User: The target is a helix-turn-helix protein from Streptomyces: MPDTPELWTRDEVADYLGIAPGSVRKQMSRWGIHRHDTIRHPDSGRALARYPVDQIRERQAARPGSGARTDLA

The starting antibody Fv, numbered sequentially along each chain, is: VH: EVQLVQSGAEVKKPGASVKVSCKASGYNITDSSMHWVRQAPGQGLEWIGGILDYSRSTYYRRKFQGRVTMTADTSTSTVYMELSSLRSEDTAVYYCARDDSGSSPDSLSLKYWGQGTLVTVSS VL: DVQVTQSPSSLSASVGDRVTITCRSSQSLLSDDGDNLLSWYLHKPGKAPQLLIYDASNRESGVPDRFSGSGSGTDFTLTISSLQPEDFATYYCLQLVQLPLTFGQGTKVEIK

The two are predicted to dock like this:
């Protein structure tokens, strides 16, 4: 029984969404998705924020199809 | 309200070990990190190590590696730090401290601190 | 390891003075997520350290507004705009961008 939601680091979010890692924070803010926690990279000890996967998948599934909202003039 | 209550003062001889406890109350131990910081007389604050992720991995400052062990007992919401092979320079006040990531996801800073535990190592 | 150096090591000031303490790190404290992971603490003898400022510039709840933090990357400043008698203490910065966590050496503020 999982007590912790599925979580992704910035890089995992970027890979899933097909965006640059540096764009992830902006995209999470646009979707109202808050960081869940911060962990440490096991080798470097650097802080890595993690985001809730279920919310990201929900927002991705609600996105318009690629090109669906472009150039409809 | 979150409180961290530490075990009482200890007097030890060189070569002995000490185990300091830090009991959390007000909230259960969760995914928050717990850190240990000490201050020797006339010195600044020094980070020792901590239990630093959701898997309860431990990380120790290099100078303490091999002499320190940090453990957690989630059933009692208590974290322990054990320091072995004590020397006189280990005389210090030892603090536990935790970040606020569980209540403020944007902050790692050490917000909650125990009252401190004086460990005196004298021959 | 990230080294953090505070300046000055100590100072004496009068009530009402503006006090500035700097903290300089050997590496950028900017996290991968865009936060400057530096915090400031006040420490008085016999008491636990008290968080004043987190993420370089955010004042912790209950901290008087005379305390402010600024800076980015490697250079950070704590300012006390009008020093009060209760502000005599030792102040520490702490970097949290990577392990090991490292404190500055402290700045002792004495009130004349």
């Amino acid at each position: 029984m999982p007590d912790t939601p599925e979580l992704w680091t910035r890089d995992e979010v970027a890979d899933y969404l097909g965006i640059a890692p540096g764009s992830v924070r902006k995209q999470m803010s646009r979707w109202g998705i808050h960081r869940h926690d911060t962990i440490r990279h096991p080798d470097s000890g650097r802080a890595l924020a993690r985001y809730p996967v279920d919310q990201i998948r929900e927002r991705q599934a609600a996105r318009p199809g690629s090109g669906a909202r472009t150039d409809l003039a | 309200e979150v409180q961290l209550v530490q075990s009482g003062a200890e007097v030890k001889k060189p070569g002995a070990s000490v185990k300091v406890s830090c009991k959390a109350s007000g909230y259960n131990i969760t995914d928050s990190s717990m850190h240990w910081v000490r201050q020797a007389p006339g010195q600044g604050l020094e980070w020792i190590g901590g239990i630093l992720d959701y898997s309860r991995s431990t990380y120790y400052r290099r100078k303490f590696q091999g002499r320190v062990t940090m453990t957690a007992d989630t059933s009692t919401s208590t974290v322990y730090m054990e320091l072995s092979s004590l020397r006189s320079e280990d005389t210090a006040v030892y603090y536990c401290a935790r970040d606020d990531s569980g209540s403020s996801p944007d902050s790692l800073s050490l917000k909650y601190w125990g009252q401190g535990t004086l460990v005196t190592v004298s021959s | 390891d990230v080294q953090v150096t505070q300046s000055p090591s100590s100072l004496s000031a009068s009530v009402g003075d503006r006090v500035t303490i700097t903290c300089r790190s050997s590496q950028s404290l900017l996290s991968d997520d865009g936060d400057n992971l530096l915090s400031w603490y006040l420490h008085k003898p016999g008491k636990a350290p008290q968080l004043l400022i987190y993420d370089a510039s955010n004042r912790e709840s209950g901290v008087p507004d005379r305390f402010s933090g600024s800076g980015s990357g490697t250079d950070f400043t704590l300012t006390i705009s009008s020093l009060q008698p209760e502000d005599f203490a030792t102040y520490y910065c702490l970097q949290l961008v990577q392990l090991p966590l490292t404190f500055g050496q402290g700045t002792k503020v004495e009130i004349k």

Every structure and binding outcome here is a prediction, with nothing measured. How does the first trial, VL Ser31Tyr/Leu99His, turn out?

Reply: Predicted binding is much weaker, so the start remains the running best. VL Ser31 has no steady contact, while VL Leu99 rests against target Arg40 and Gly45. The variant cannot be placed reliably on the target. Crowding by tyrosine or loss of the leucine's packing could be responsible, but the two cannot be separated.

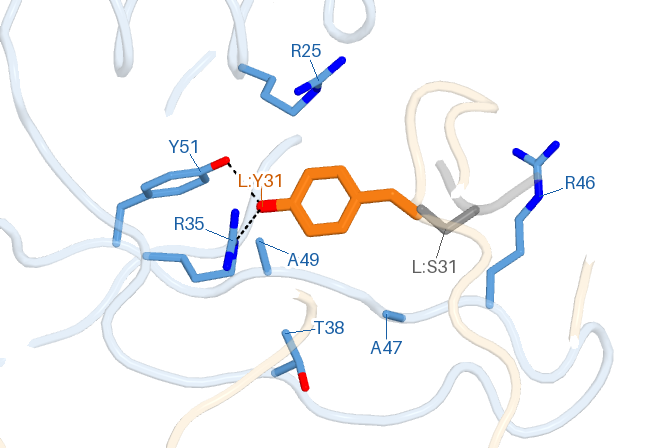
VL Ser31Tyr is shown with target residues including Arg35, Arg46 and Ala49, with the old side chain gray, the new one orange and the target's residues blue. Only one of the repeated predictions is pictured each time, with dashes for its possible hydrogen bonds; the description keeps to bonds found in a majority of the models.

User: What about VL Ser31Ala alone?

Reply: It is expected to hurt and is dropped. Neither side chain touches the target steadily, so the effect is probably indirect. Nearby, VL Asp33 loses its hydrogen bond to the backbone of target Ala49, although it gains a salt bridge with target Arg35 and VL Asp32 gains packing against target Arg10.

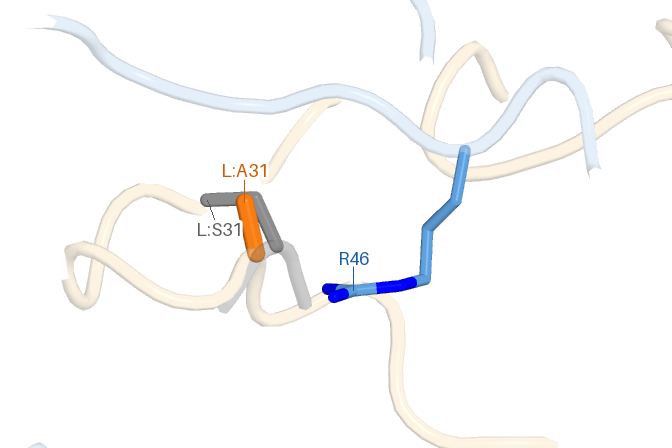
VL Ser31Ala is shown with target Arg46.

User: What does VL Asp35Lys do?

Reply: The modelled interaction gets stronger, making this the running best. VL Asp35 forms salt bridges with target Arg25 and Arg35, whereas lysine lies against Arg35 despite their like charges. The benefit may come from its neighbors. VL Asp33 now pairs with target Arg35, and VL Asp32 gives up its salt bridge with target Arg46, packs against target Arg10 and takes over the bond to the target's Ala49 backbone.

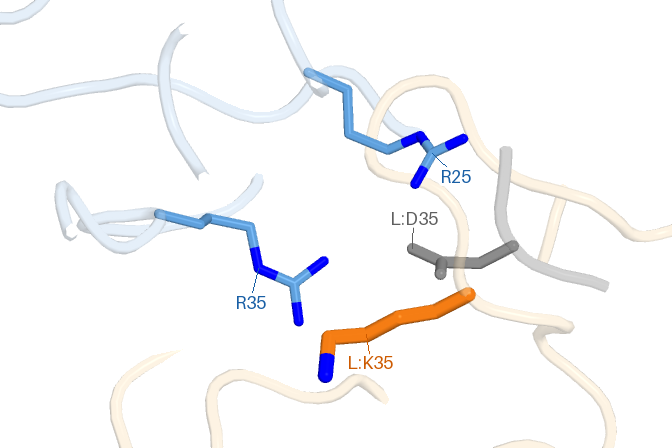
VL Asp35Lys is shown with target Arg25 and Arg35.

User: With that lysine in place, how does VL Lys35Glu/Val97Met fare?

Reply: The pair is expected to reduce affinity, so the lysine stays. Glutamate only grazes target Arg35, VL Asp33 stops packing there, and VL Asp32 loses its bond to target Ala49. VL Met97 keeps valine's backbone bonds to target Arg40 and Ala47 and adds contact with Arg46. The losses point toward the glutamate, though neither edit is isolated.

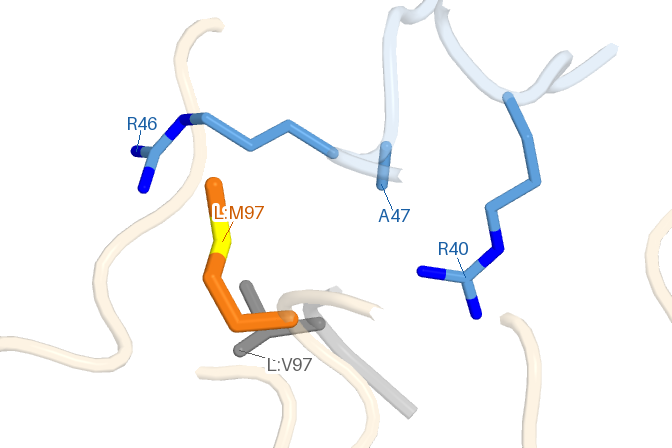
VL Val97Met is shown with target Arg40, Arg46 and Ala47.

User: And VL Asp32Ile/Val97Leu?

Reply: Predicted binding is weaker than for the running best. Isoleucine still meets target Arg10, but its hydrocarbon side chain cannot hydrogen-bond to the target's Ala49 backbone. VL Leu97 loses the backbone bonds to target Arg40 and Ala47. New VH contacts with target Thr38 and Arg40 apparently do not compensate.

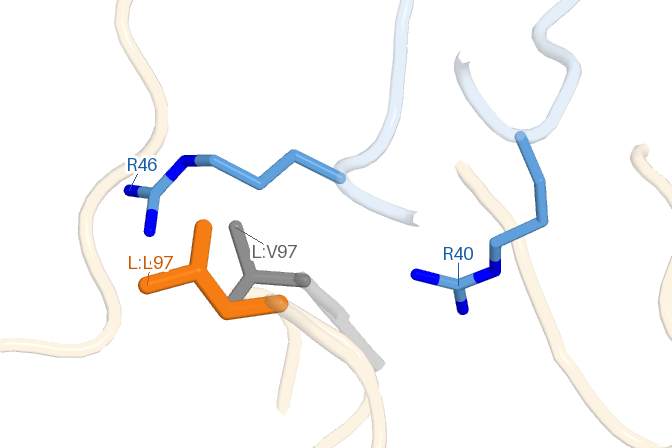
VL Val97Leu is shown with target Arg40 and Arg46.

User: What happens with aromatics there, VL Asp32Tyr/Val97Trp?

Reply: They are predicted to diminish binding and are not kept. Tyrosine preserves the packing against target Arg10 but not the bond to Ala49, and tryptophan only brushes the target where valine makes backbone bonds. Even with added VH contacts, bulk seems a poor substitute for those hydrogen bonds.

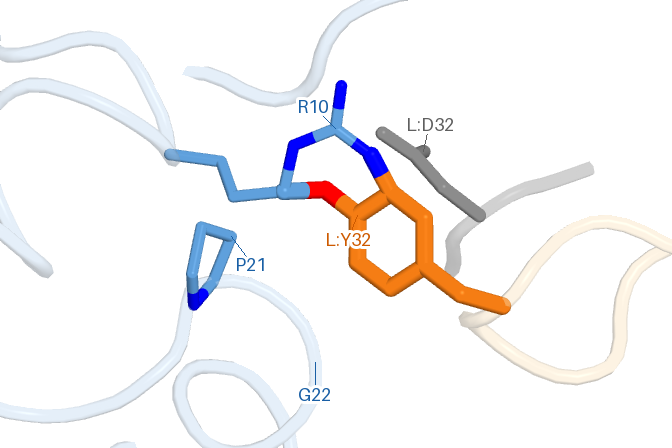
VL Asp32Tyr is shown with target Arg10, Pro21 and Gly22, with the old binder laid onto the new pose.

User: How does VH Asp99Glu compare?

Reply: The modelled interaction gets weaker, and the edit is set aside. Aspartate has no steady contact, while glutamate, one carbon longer, reaches target Arg40 to form a salt bridge. However, VL Val97 loses its backbone bond to that arginine. VH Tyr59 also gains contact with target Gly45, so the contacts do not clearly explain the decline.

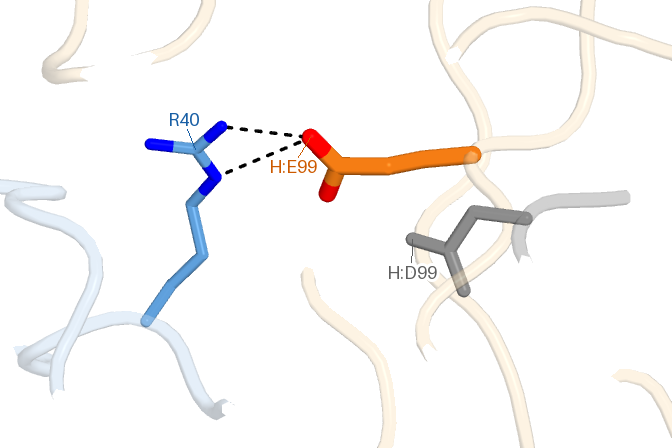
VH Asp99Glu is shown with target Arg40.

User: What about VH Ser107Gly?

Reply: Predicted binding is about the same, and the running best stands. Serine has no steady contact, and glycine only skims target Arg35. Packing gained at target Gly45 and Leu48 may offset the packing that VH Asp106 and VL Lys35 lose at target Arg35.

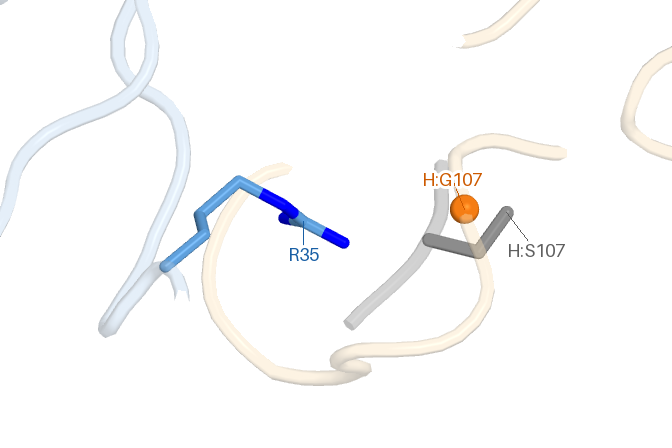
VH Ser107Gly is shown with target Arg35.

User: What comes of VH Leu52Asp/VL Gln98Tyr?

Reply: This is expected to hurt greatly, and neither edit is kept. In the running best, VH Leu52 leans on target Arg40, and VL Gln98 both packs against and hydrogen-bonds to target Arg46. The variant has no dependable modelled placement, so disruption at either arginine is only a plausible cause.

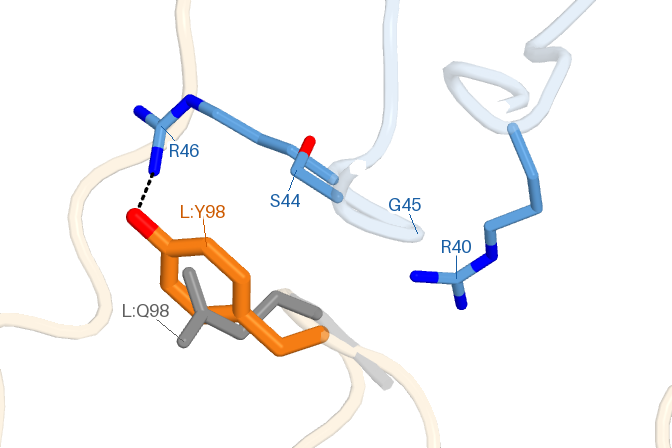
VL Gln98Tyr is shown with target Arg40, Ser44, Gly45 and Arg46.

User: And VH Ser101Pro/VL Val97Leu?

Reply: Predicted binding is weaker, leaving the running best unchanged. Serine's faint contact with target Asp37 and Thr38 disappears with proline, which also restricts the backbone. Leucine keeps the backbone bond with target Ala47 and adds packing against Arg46, but loses the bond to Arg40. Either edit could carry the cost.

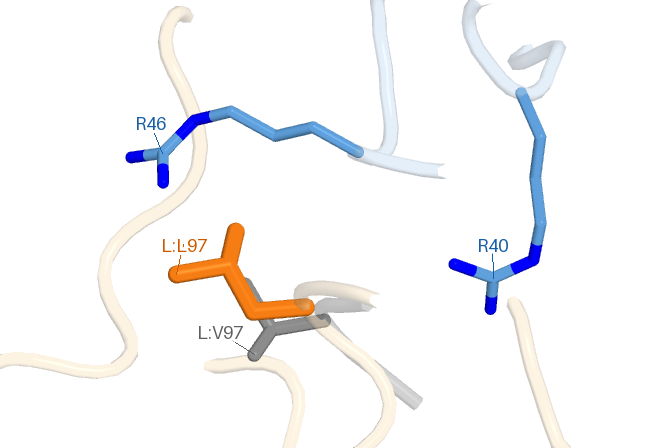
VL Val97Leu is shown with target Arg40 and Arg46.

User: How does VH Leu52Pro/VL Asp33Leu do?

Reply: It is expected to reduce affinity sharply and is dropped. Proline keeps the contact with target Arg40. VL Leu33 packs against target Arg35, Thr38 and Ala49 but cannot replace aspartate's salt bridge with Arg35, and VH Asp106 and Leu108 lose packing too. The missing charge is a likely cause, although proline may also strain its loop.

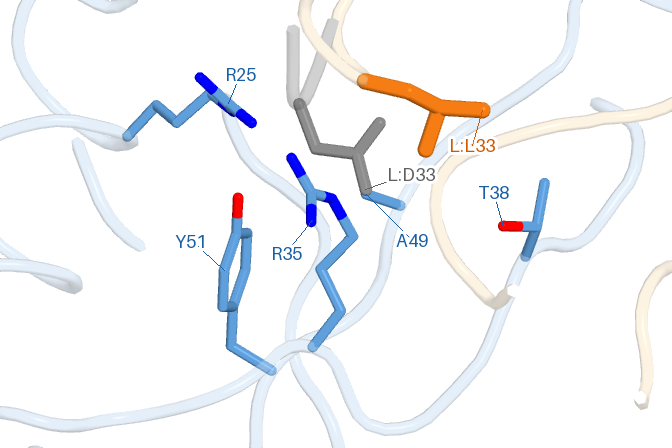
VL Asp33Leu is shown with target Arg25, Arg35, Thr38, Ala49 and Tyr51.

User: What about VH Ser101Asn/VL Asp32Val?

Reply: The modelled interaction gets weaker, so neither is carried forward. Asparagine engages more than serine, lying against target Asp37 and bonding to the Thr38 backbone. Valine still touches target Arg10 but gives up the Ala49 bond, and VL Val97 loses its bond to target Arg40. As in earlier trials replacing VL Asp32, gains on VH seem unable to cover losses on VL.

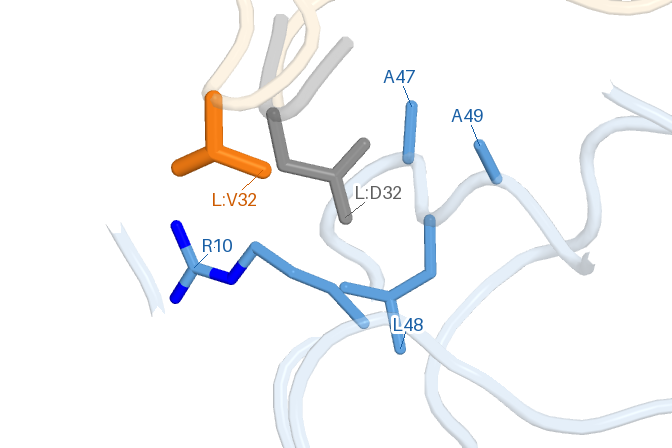
VL Asp32Val is shown with target Arg10, Ala47, Leu48 and Ala49.

User: And VL Asp32Leu/Leu101Phe?

Reply: Predicted binding is far weaker, and the running best holds. No trustworthy bound arrangement emerges, so the new contacts are unknown. Leucine cannot make aspartate's side-chain bond to target Ala49, and phenylalanine adds bulk where VL Leu101 scarcely reaches target Arg40. Either might unsettle the interface.

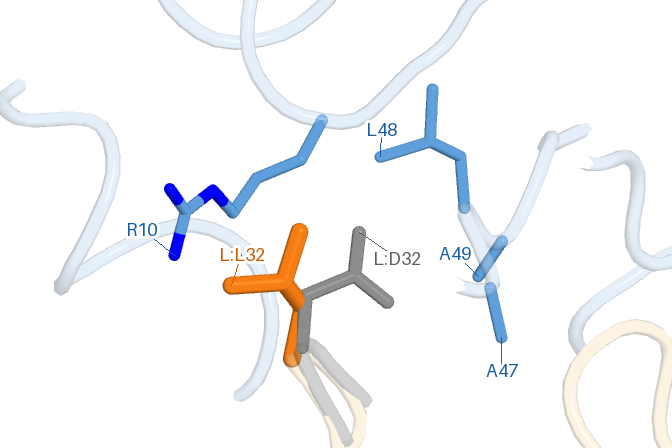
VL Asp32Leu is shown with target Arg10, Ala47, Leu48 and Ala49, with the variant laid onto the earlier design's pose.

User: What does VH Ser57Tyr/Asp106Arg do?

Reply: It is predicted to boost binding and becomes the running best. Where serine has no steady contact, the longer tyrosine hydrogen-bonds to the backbone of target Arg40. VH Arg106 keeps aspartate's backbone bond to target Arg35, though not its packing. VL Lys35 no longer sits close against that arginine, possibly easing repulsion, while VL Gln98 loses its hydrogen bond to target Arg46. Neither edit can be credited alone.

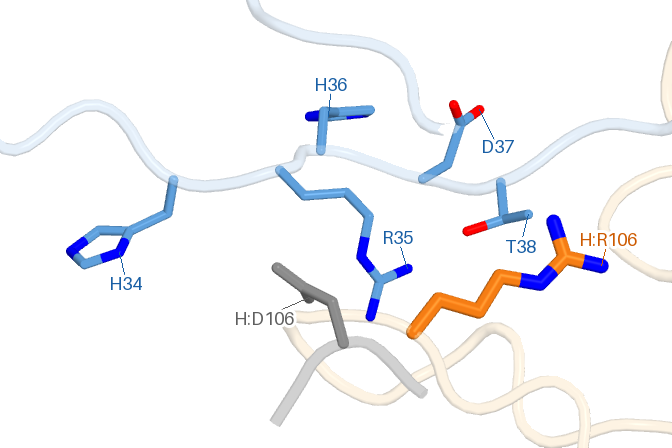
VH Asp106Arg is shown with target His34, Arg35, His36, Asp37 and Thr38.

User: On that background, what about combining VH Asp99Glu/Ser107Gly?

Reply: The combination is expected to enhance affinity, and both edits join the running best. Neither original residue has a steady contact. Glutamate again bridges to target Arg40 as VL Val97 loses its bond there, and glycine again grazes target Arg35. This time, the VH Gly102 backbone also bonds to target Arg35 and Thr38, and VH Ser103 to the target's His36 backbone.

Glycine's flexibility may let this loop, CDR-H3, settle against the target. Neither edit is predicted to help singly on the earlier background, so the gain could depend on their pairing, on VH Tyr57 and Arg106, or on both.

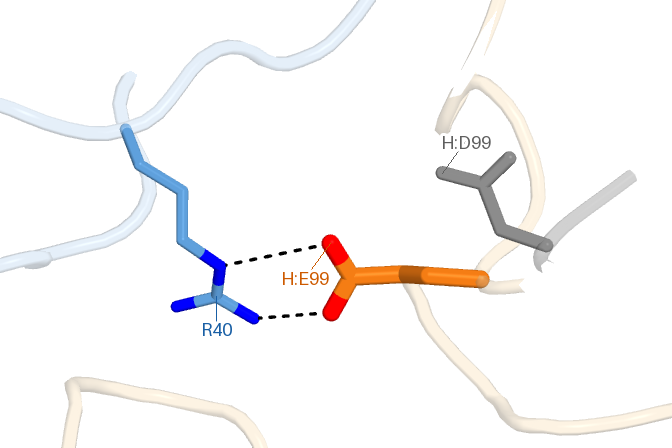
VH Asp99Glu is shown with target Arg40.

User: How does VL Val97Leu fare by itself?

Reply: The modelled interaction is essentially unchanged, so valine stays. Both residues pair backbone to backbone with target Ala47. Leucine adds packing against target Arg46, but VL Leu30 loses its backbone bond to that residue, which may even things out.

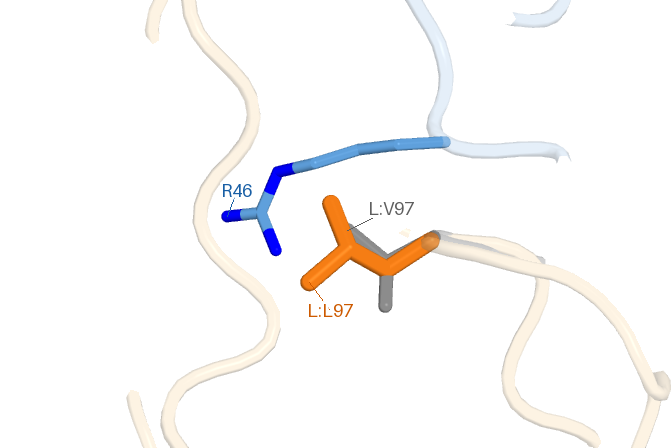
VL Val97Leu is shown with target Arg46.

User: And VH Pro105Gly/VL Lys35Asn?

Reply: These edits are predicted to diminish binding greatly and are not kept. Asparagine, like lysine here, hardly touches target Arg35. Glycine gains a backbone bond to that arginine, which proline only brushes, but VH Ser101 loses its backbone bond with target Thr38, and VH Gly102 its bonds to target Arg35 and Thr38. Proline's rigidity may hold the loop in shape, though the VL edit could contribute.

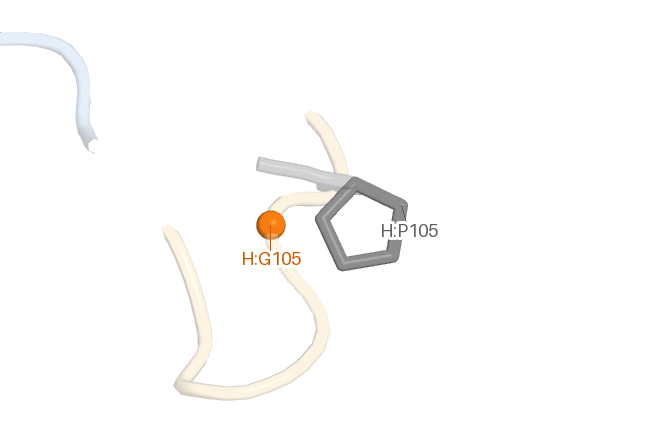
VH Pro105Gly is shown with the old binder laid onto the new pose and no target residue close enough to draw.

User: Which design is best overall?

Reply: It carries VH Ser57Tyr/Asp99Glu/Asp106Arg/Ser107Gly and VL Asp35Lys, and its predicted binding is much stronger than the start's, with a confidently modelled interface. Its sequence is: VH: EVQLVQSGAEVKKPGASVKVSCKASGYNITDSSMHWVRQAPGQGLEWIGGILDYSRYTYYRRKFQGRVTMTADTSTSTVYMELSSLRSEDTAVYYCAREDSGSSPRGLSLKYWGQGTLVTVSS VL: DVQVTQSPSSLSASVGDRVTITCRSSQSLLSDDGKNLLSWYLHKPGKAPQLLIYDASNRESGVPDRFSGSGSGTDFTLTISSLQPEDFATYYCLQLVQLPLTFGQGTKVEIK

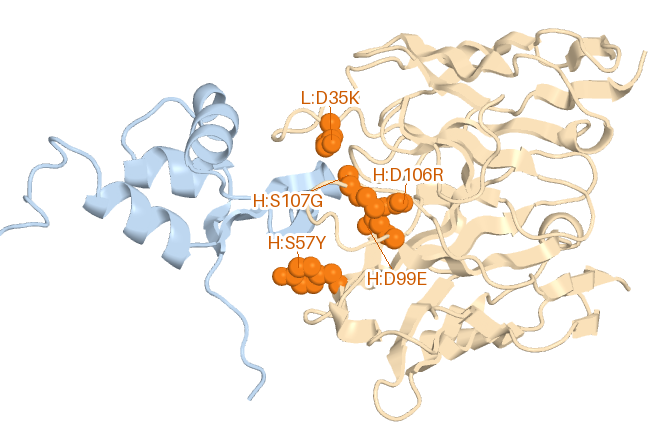
The whole final complex is shown with the target pale blue, the binder pale orange and the side chains that differ from the start as orange spheres.

User: What does this target want from a binder?

Reply: The predictions favor well-placed acids and backbone hydrogen bonds along an arginine-rich surface. VL Asp32 bonds to the target's Ala49 backbone, VL Asp33 pairs with target Arg35, and VH Glu99 pairs with target Arg40, though that glutamate is favored only alongside the other VH edits. Acid is not preferred everywhere, since lysine outranks aspartate at VL 35.

Around these, VL Gln98 offers a polar side chain to target Arg46, VL Leu99 a nonpolar one to target Arg40 and Gly45, and VH Tyr57 an aromatic one that ends up against target Pro42. Valine or leucine serves at VL 97. VH residues 101 to 106 engage target Arg35, His36 and Thr38 largely through their backbone, apparently supported by a rigid VH Pro105 and a flexible VH Gly107.

The predictions argue against hydrophobic replacements at VL 32 and 33 and against changing VL Ser31 or VH Pro105, although most of that evidence comes from paired edits. They also disfavor many variants that add a contact while losing established hydrogen bonds.